Changes to a nanobody at its interface with an immunity protein 35 domain

The target was an immunity protein 35 domain-containing protein from Bacteroidota, possibly a single domain of it: MINIEQAKELVEGELKELEKRATRRLKIMESETIEFKFGWIFFYQSEEFVVTGNEDKMVGGNAPIIVDKFNSTVHITGTRRNEDFYLEKYCELRDNIDKFNEAIG

The starting binder was a nanobody (VHH) of 118 residues: QVQLVESGGGLVQAGGSLRLSCAASRSFIVVYPDGWYRQAPGKQRELVADIKRDGSTNYADSVKGRFTIARDNAKNTAYLQMNSLKPEDTAVYYCNAHRSTPSGQELWGQGTQVTVSS

Folding the sequences together gives this model.
């Protein structure tokens, strides 16, 4: 089982991959992190927005990222539903990740 | 949105008892409720009781010996047992989680009314 600091490292790795195709640096919105039964869901935004609060710097397409603390897996969600939907589907379909991806897709 | 939900309030006769509960609005969401506050009309919100991670407790002088805070860590639920209630205990009672996320934003419930009649 990983702790939250290890989970944040996994998410930061995902953000670095996303940054390779983006024009903006990305940063976890730590105040928005939600803990749930199997781990956490992390939210992120452009680094400038996170640091300065300047809404003009916000980016879209920033799907929240679930980290499972028991199996150390990382799952990008979507932007069309609220976090409750993604977390509920993850709890329901955690043991069949292909079905989870289909249900949120 | 993560929310704390208080329950167990109501109308009770002086000398009676109530037990308040506080938990996340969704069962799969994990929060760490650790404090109870109250606010009577026209007054500032005041601490009633809190319980730290190590289980140590703190109480307002006005409730010591009558109220007990507890936390069930398996259920992520905080409780406030209120005995020997007095009319001056009448207030809206709010649950608080000081560190509901690792980043430290406080969460508050919407409150539950406790009314103690003489």
């Amino acid at each position: 089982m990983i702790n939250i600091e290890q989970a944040k490292e996994l998410v930061e790795g995902e953000l670095k991959e996303l940054e390779k195709r983006a024009t903006r640096r990305l940063k976890i919105m730590e105040s928005e992190t939600i803990e749930f039964k199997f781990g956490w869901i992390f939210f992120y935004q452009s680094e400038e927005f996170v640091v300065t609060g300047n809404e003009d710097k916000m980016v879209g397409g920033n799907a929240p990222i679930i980290v499972d603390k028991f199996n150390s897996t990382v799952h990008i969600t979507g932007t069309r539903r609220n976090e409750d939907f993604y977390l509920e589907k993850y709890c329901e379909l955690r043991d069949n990740i292909d079905k989870f991806n289909e249900a949120i897709g | 949105q993560v929310q704390l939900v208080e329950s167990g309030g109501g109308l009770v006769q002086a000398g009676g008892s109530l037990r308040l509960s506080c938990a996340a609005s969704r069962s799969f969401i994990v929060v760490y409720p650790d404090g109870w506050y109250r606010q009577a009309p026209g007054k500032q919100r005041e601490l009633v009781a809190d319980i730290k991670r190590d289980g140590s407790t703190n109480y307002a002088d006005s409730v010591k010996g009558r109220f007990t805070i507890a936390r069930d860590n398996a259920k992520n639920t905080a409780y406030l047992q209120m005995n020997s209630l007095k009319p001056e205990d009448t207030a809206v009672y709010y649950c608080n989680a000081h560190r509901s996320t690792p980043s430290g934003q406080e969460l508050w419930g919407q409150g539950t009314q406790v009314t103690v009649s003489s």

Residues are numbered sequentially along each chain, not by an antibody scheme. The site centred on a target loop running from T33 to K37. Helical residues E30, S31 and E32 led into it, with I4 and the strand residue W40 nearby, while E83, D84, L87, E88 and C91 formed a helical face that mixed acidic and nonpolar side chains. The nanobody's CDR1 lay along the loop and this face, and its CDR3 reached toward target I4 and E30 to T33.

All structures here, and all verdicts on binding, came from computed predictions of the interface, not from measurement. Each design made one change to the incumbent, the best design up to that point, and was compared with it.

1. F28M, in CDR1, sharply reduced predicted binding. Binder F28 had formed a backbone-to-backbone hydrogen bond with target K37 and rested its ring against target L87, E88 and C91. With methionine, the complex could not be modelled reliably. Methionine is also nonpolar, but it is narrow and flexible, so this patch probably suited the broad, rigid face of a ring.

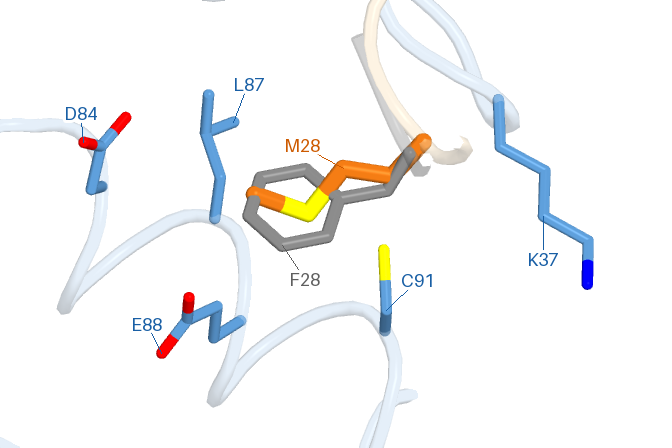
F28M beside target K37, L87, E88 and C91, with the old side chain in gray, the new one in orange and target residues in blue. Each close-up shows one of several predicted models, with close polar atoms joined by dashes; the discussion ignores those that don't recur across predictions.

2. With Y32E, also in CDR1, computed binding went down steeply. Binder Y32 had lain against target E35 and hydrogen-bonded to it, whereas the glutamate design had no dependable placement. The change removed the ring and brought a negative charge toward another, and either could have contributed.

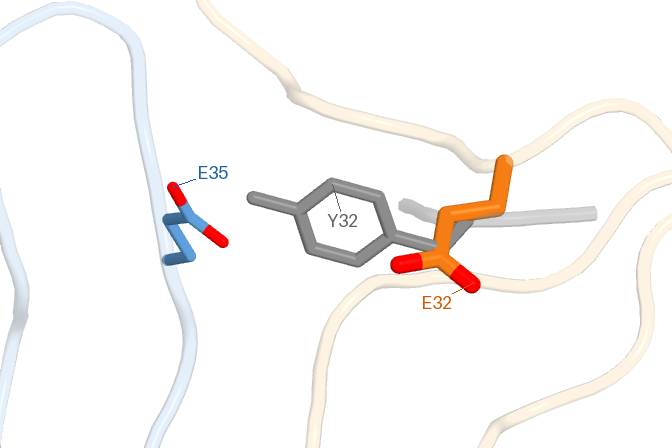
Y32E with target E35.

3. The CDR1 change V30F ranked far lower. Binder V30 had paired its backbone with that of target E35, while its side chain fitted against target E35 and F36. No trustworthy complex emerged with phenylalanine. A side chain beside paired backbones may have little room, and the ring was plausibly too bulky.

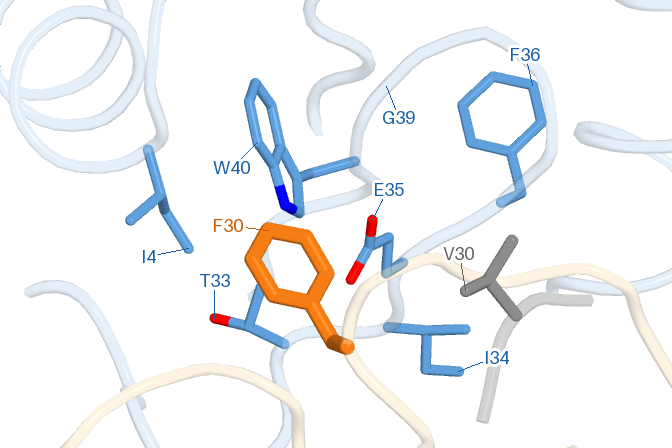
V30F, overlaid on the earlier design's pose, among target residues including I4, E35, F36 and W40.

4. P102K, in CDR3, reduced predicted binding. Binder P102 had sat against target I4 and T33, but the lysine only grazed target S31. Although the target carried several acidic residues nearby, the new positive charge formed no salt bridge. The loss probably reflected the missing nonpolar contact, and perhaps the rigidity that proline gives a loop.

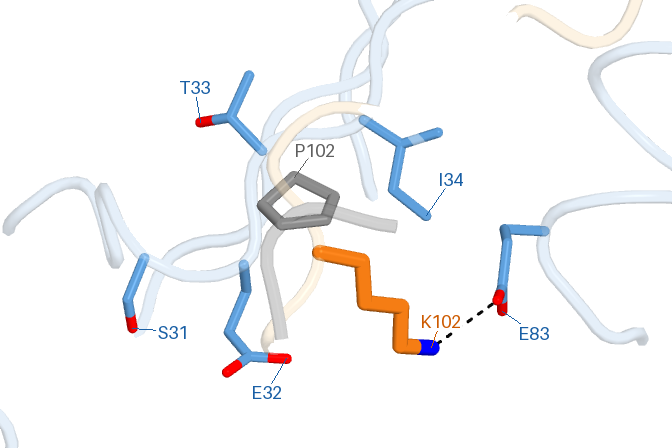
P102K near target S31, E32 and T33, with the old binder overlaid on the new pose.

5. Y32S sent computed binding far down. The contacts of binder Y32 with target E35 gave way to a complex too uncertain to interpret. Serine keeps a hydroxyl group but holds it close to the backbone, so a hydroxyl without tyrosine's reach and surface was apparently not enough.

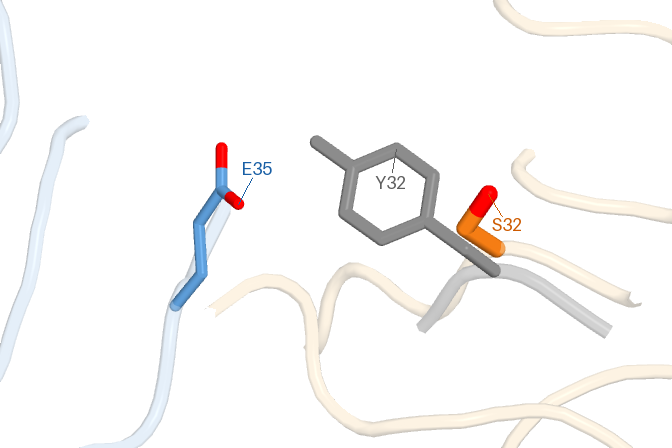
Y32S with target E35.

6. Q105G, in CDR3, improved predicted binding, and this design became the incumbent. Binder Q105 had only brushed target S31, whereas G105 formed a backbone-to-backbone hydrogen bond with it. Elsewhere in the loop, binder R99 gained a salt bridge to target E32. Glycine has no side chain and can adopt backbone angles that are difficult for other residues, which may have let CDR3 settle closer to the target.

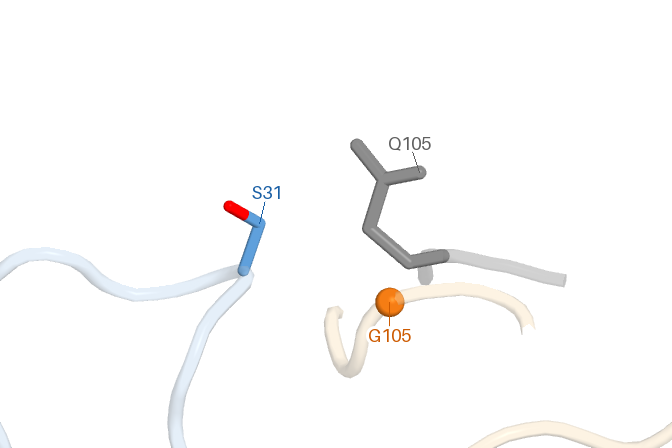
Q105G with target S31.

7. G105D ranked far below the new incumbent. Binder G105 had been hydrogen-bonded to the backbone of target S31, but the aspartate design could not be placed with confidence. A side chain here may have crowded that close approach, and a negative one would also have suited the neighbouring target E32 poorly.

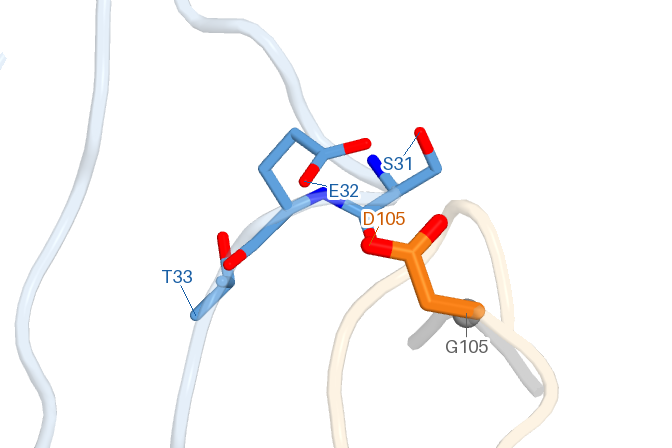
G105D, overlaid on the earlier design's pose, beside target S31, E32 and T33.

8. For R26T, in CDR1, the drop in computed binding was large. Binder R26 had formed salt bridges with target D84 and E88 on the helical face, and the threonine design gave no reliable arrangement. Short and uncharged, threonine probably could neither reach these carboxylates nor offset their charge.

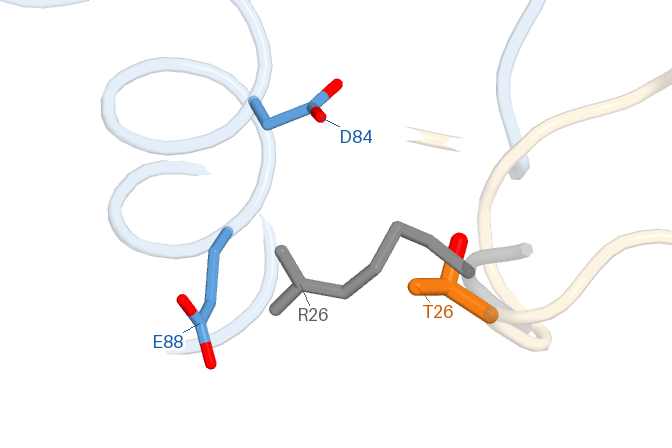
R26T with target D84 and E88.

9. Y32R greatly reduced predicted binding. The arginine did form a salt bridge with target E35, replacing the tyrosine's hydrogen bond and packing. However, the nanobody shifted on the target, and CDR3 lost both the salt bridge from R99 to target E32 and the backbone bond from G105 to target S31. The new charge pair seems to have come at the expense of the wider fit.

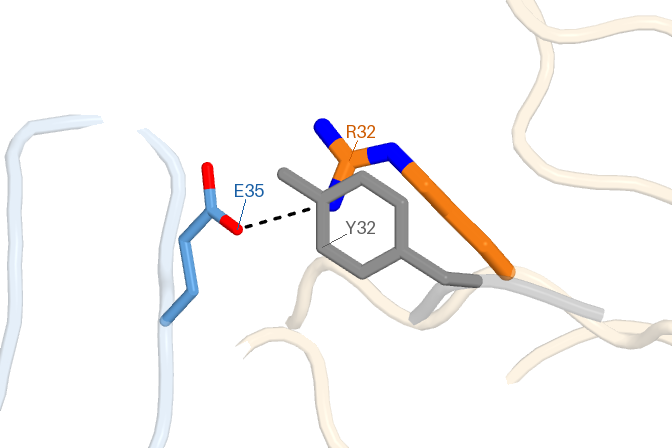
Y32R with target E35.

10. With I29Y, in CDR1, computed binding went up, and the change was carried forward alongside Q105G. Binder I29 had touched target I34. Tyrosine kept that contact, extended to target D84 and L87, and hydrogen-bonded to D84. Binder F28 also came against target D84, binder S100 met target T33, and binder R99 gained a backbone-to-backbone bond with target E35. A ring tipped with a hydroxyl suited this partly nonpolar, partly acidic spot, and by spanning the loop and the helical face it may have steadied the whole interface.

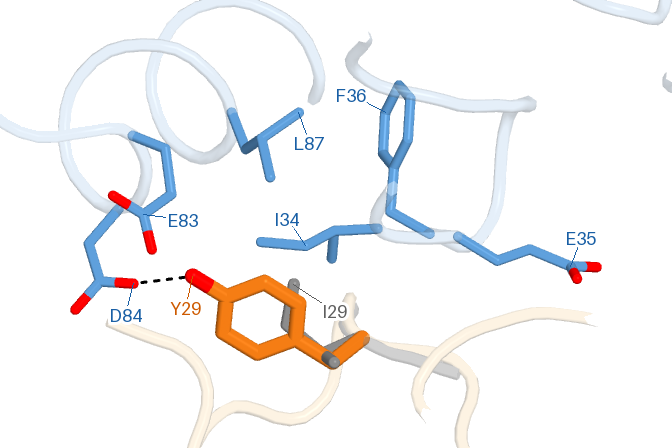
I29Y among target residues including I34, D84 and L87.

11. G104R, in CDR3, ranked lower than the I29Y/Q105G incumbent. Binder G104 had only skimmed target E30, S31 and T33, and the arginine found no lasting partner. Binder R99 lost its contact with target T33 and its backbone bond to target E35, while binder R26 lost its salt bridge to target D84. The glycine's value probably lay in the loop shape it permitted.

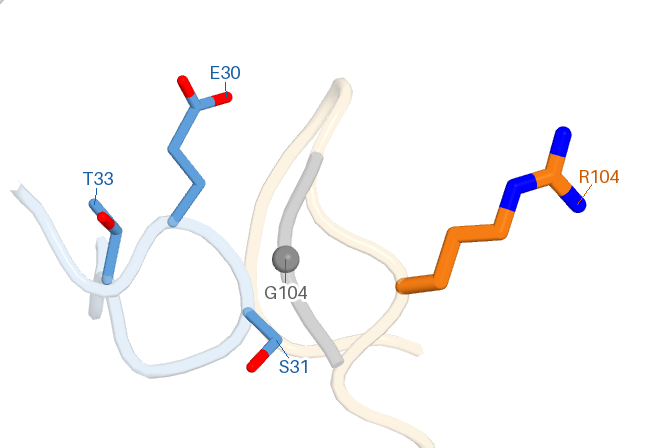
G104R near target E30, S31 and T33.

12. Predicted binding was heavily reduced by R99G, in CDR3. In the incumbent, binder R99 lay against target E32 and T33, formed a salt bridge with E32 and paired its backbone with target E35. The glycine design yielded no convincing complex. Removing the side chain sacrificed both charge and contact surface, and may also have loosened the backbone.

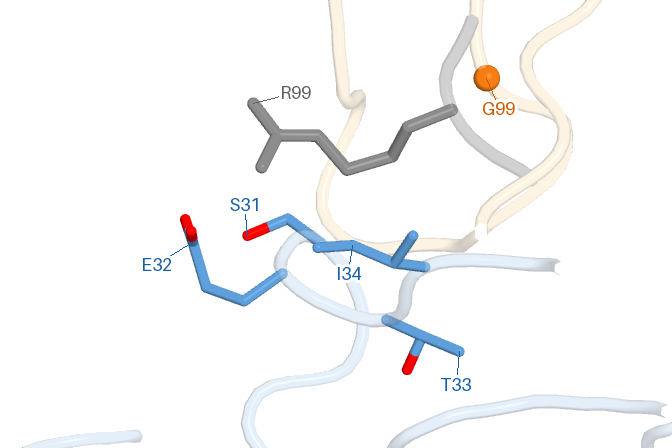
R99G, overlaid on the earlier design's pose, beside target S31 to I34.

13. Y32N lowered computed binding. Unlike binder Y32, the asparagine kept no consistent contact with the target, although binder S100 picked up a hydrogen bond to target E35. Binder V2 left target I34, and binder R99 lost its salt bridge to target E32 and its contact with T33. The tyrosine thus appeared to help position other residues. The penalty was milder than for glutamate, serine or arginine, but those changes were made in earlier incumbents, so the comparison was not direct.

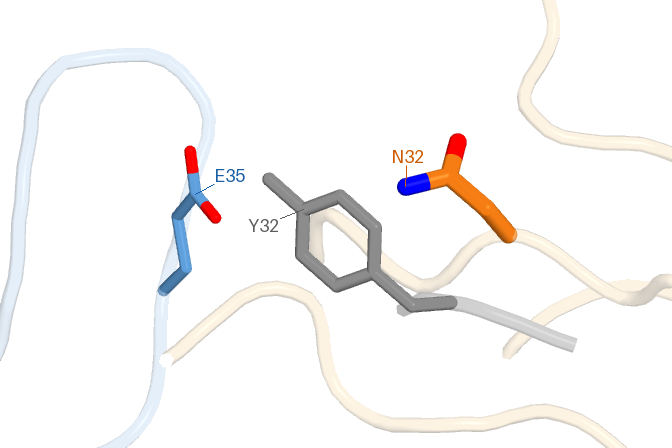
Y32N with target E35.

14. The R99K design ranked lower. Lysine kept the positive charge but hydrogen-bonded to the backbone of target S31, in place of arginine's contacts with target E32, T33 and E35. Binder T101 gained contacts with target I4 and T33, and binder S100 traded its contact with T33 for a hydrogen bond to target E35, from which binder Y32 disengaged. Charge alone was apparently insufficient, and arginine's longer reach and flat guanidinium group probably mattered too.

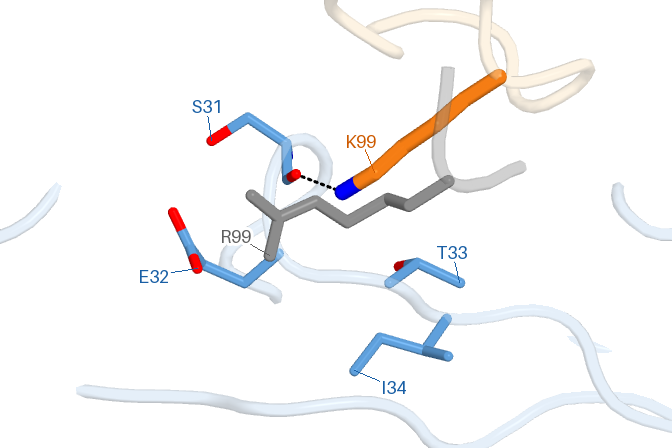
R99K beside target S31 to I34.

15. Computed binding went down sharply with Y29R. Binder Y29 had lain against target I34, D84 and L87 and hydrogen-bonded to D84, but with arginine the position of the nanobody was uncertain. Arginine could in principle have paired with the aspartate. Since both isoleucine and tyrosine had been accommodated here, nonpolar contact with target I34 was probably the more basic need.

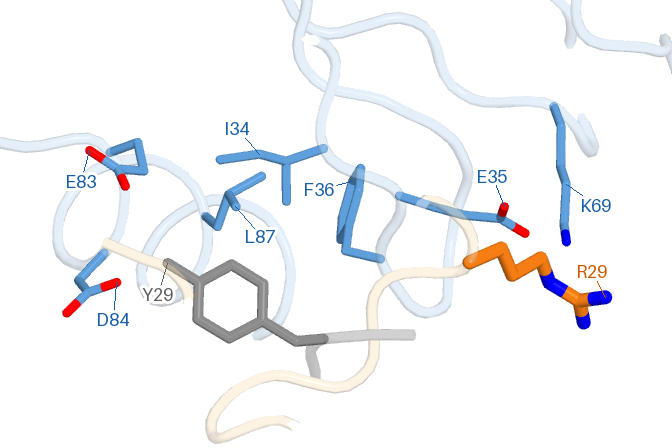
Y29R, overlaid on the earlier design's pose, among target residues including I34, D84 and L87.

16. G105Q, which restored the starting residue while keeping Y29, reduced predicted binding. The backbone bond from binder G105 to target S31 gave way to glancing contacts with S31 and E32. Binder R99 lost its contact with target T33 and its backbone bond to target E35, and binder R26 lost its salt bridge to target D84. Glycine therefore ranked above glutamine with either isoleucine or tyrosine at binder position 29.

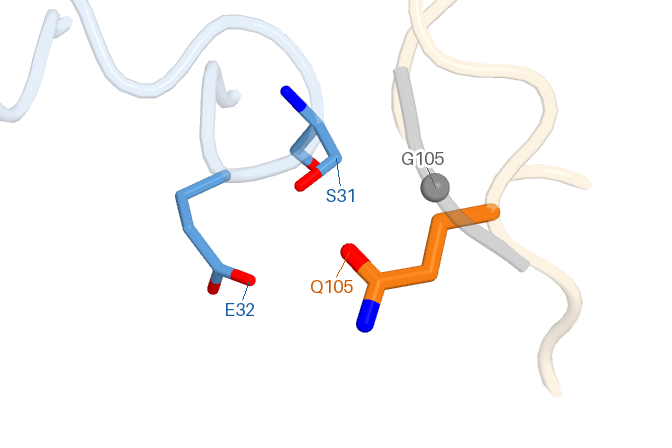
G105Q with target S31 and E32.

17. G105A also ranked below the incumbent. Alanine preserved the backbone bond to target S31, but binder R99 lost its contact with target T33 and its backbone bond to target E35. New contacts did not compensate: binder R99 hydrogen-bonded to the backbone of target E32, binder S100 touched target E35, and binder T101 touched target I4. The S31 bond alone thus did not explain glycine's advantage, and even a methyl group seemed to alter how CDR3 lay.

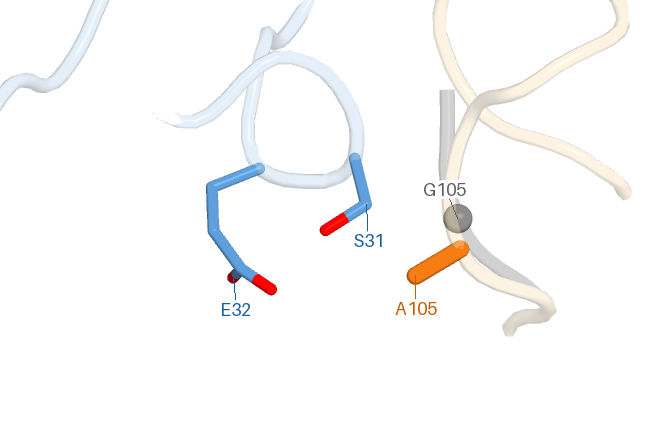
G105A with target S31 and E32.

18. R99N brought a large fall in computed binding. Where binder R99 had engaged target E32, T33 and E35, the asparagine design offered no credible complex to examine. Asparagine is polar but short and neutral. Together with the glycine and lysine results, this suggested that a long, positive side chain was needed, with lysine only a partial substitute.

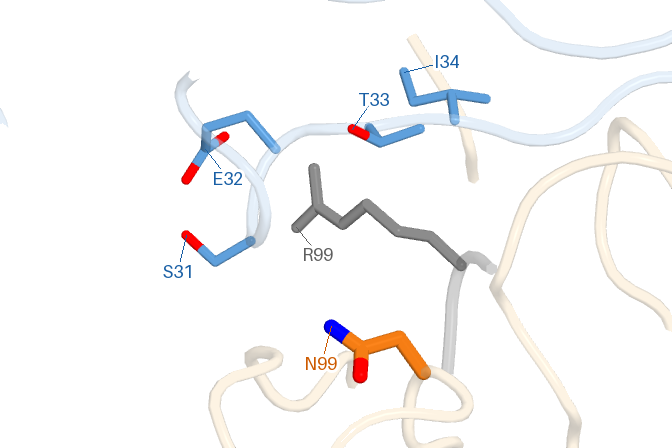
R99N, overlaid on the earlier design's pose, beside target S31 to I34.

19. S103Y, in CDR3, left predicted binding much reduced. Binder S103 had rested against target E30, and the tyrosine kept that contact while adding a hydrogen bond to target E5. However, binder Y32 lost its hydrogen bond and packing with target E35, and binder V2 left target I34. The larger residue may have drawn the nanobody away from the central loop, though these contacts did not fully explain the size of the drop.

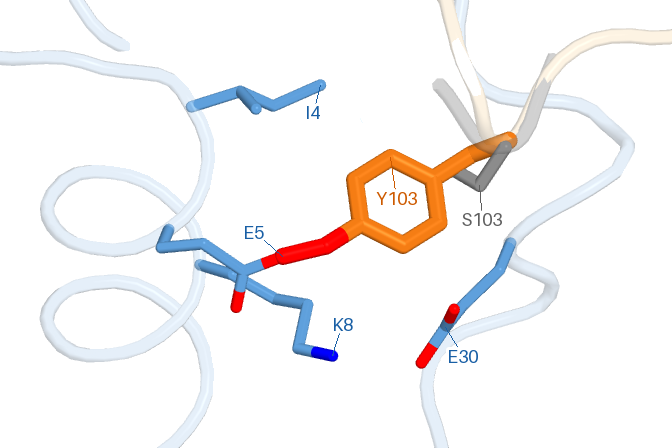
S103Y with target I4, E5, K8 and E30.

The best design overall was I29Y/Q105G, which ranked higher than the starting nanobody and had an interface predicted with moderate confidence. Its sequence was: QVQLVESGGGLVQAGGSLRLSCAASRSFYVVYPDGWYRQAPGKQRELVADIKRDGSTNYADSVKGRFTIARDNAKNTAYLQMNSLKPEDTAVYYCNAHRSTPSGGELWGQGTQVTVSS

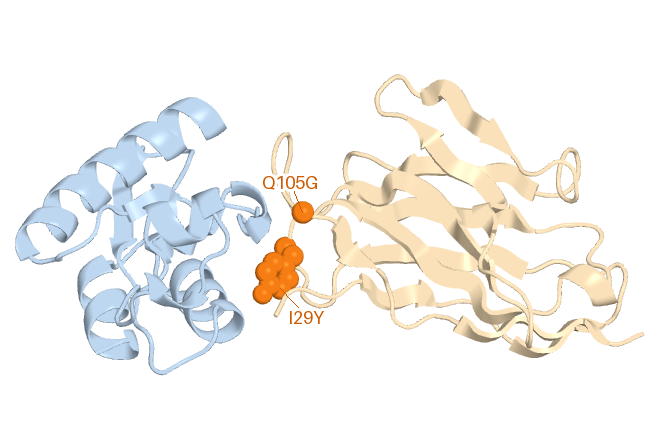
The whole final complex, with the target in pale blue, the binder in pale orange and the side chains that differ from the start as orange spheres.

The predictions favored a binder that followed the target's backbone closely, with hydrogen bonds from binder F28 to target K37, from binder V30 and R99 to target E35, and from binder G105 to target S31. In CDR1, they favored arginine at 26 for target D84 and E88, an aromatic ring at 28 against target L87, E88 and C91, and tyrosine at 29 to link target I34 with D84 and L87. A compact nonpolar residue suited position 30, and tyrosine at 32 outranked every alternative tried against target E35.

In CDR3, the predictions favored arginine at 99 for target E32 and T33, a small residue at 103, and glycine at 104 and 105. Proline outranked lysine at 102, though that comparison was made only in the starting design. The changes to avoid were added bulk at 30 or from 103 to 105, negative charge at 32 or 105, and loss of the arginines or aromatic rings that carried the interface. Although the site was acidic, new positive charges at 29, 32, 102 and 104 all ranked lower, and a new salt bridge or hydrogen bond did not improve predicted binding when the contacts along the target loop were lost with it.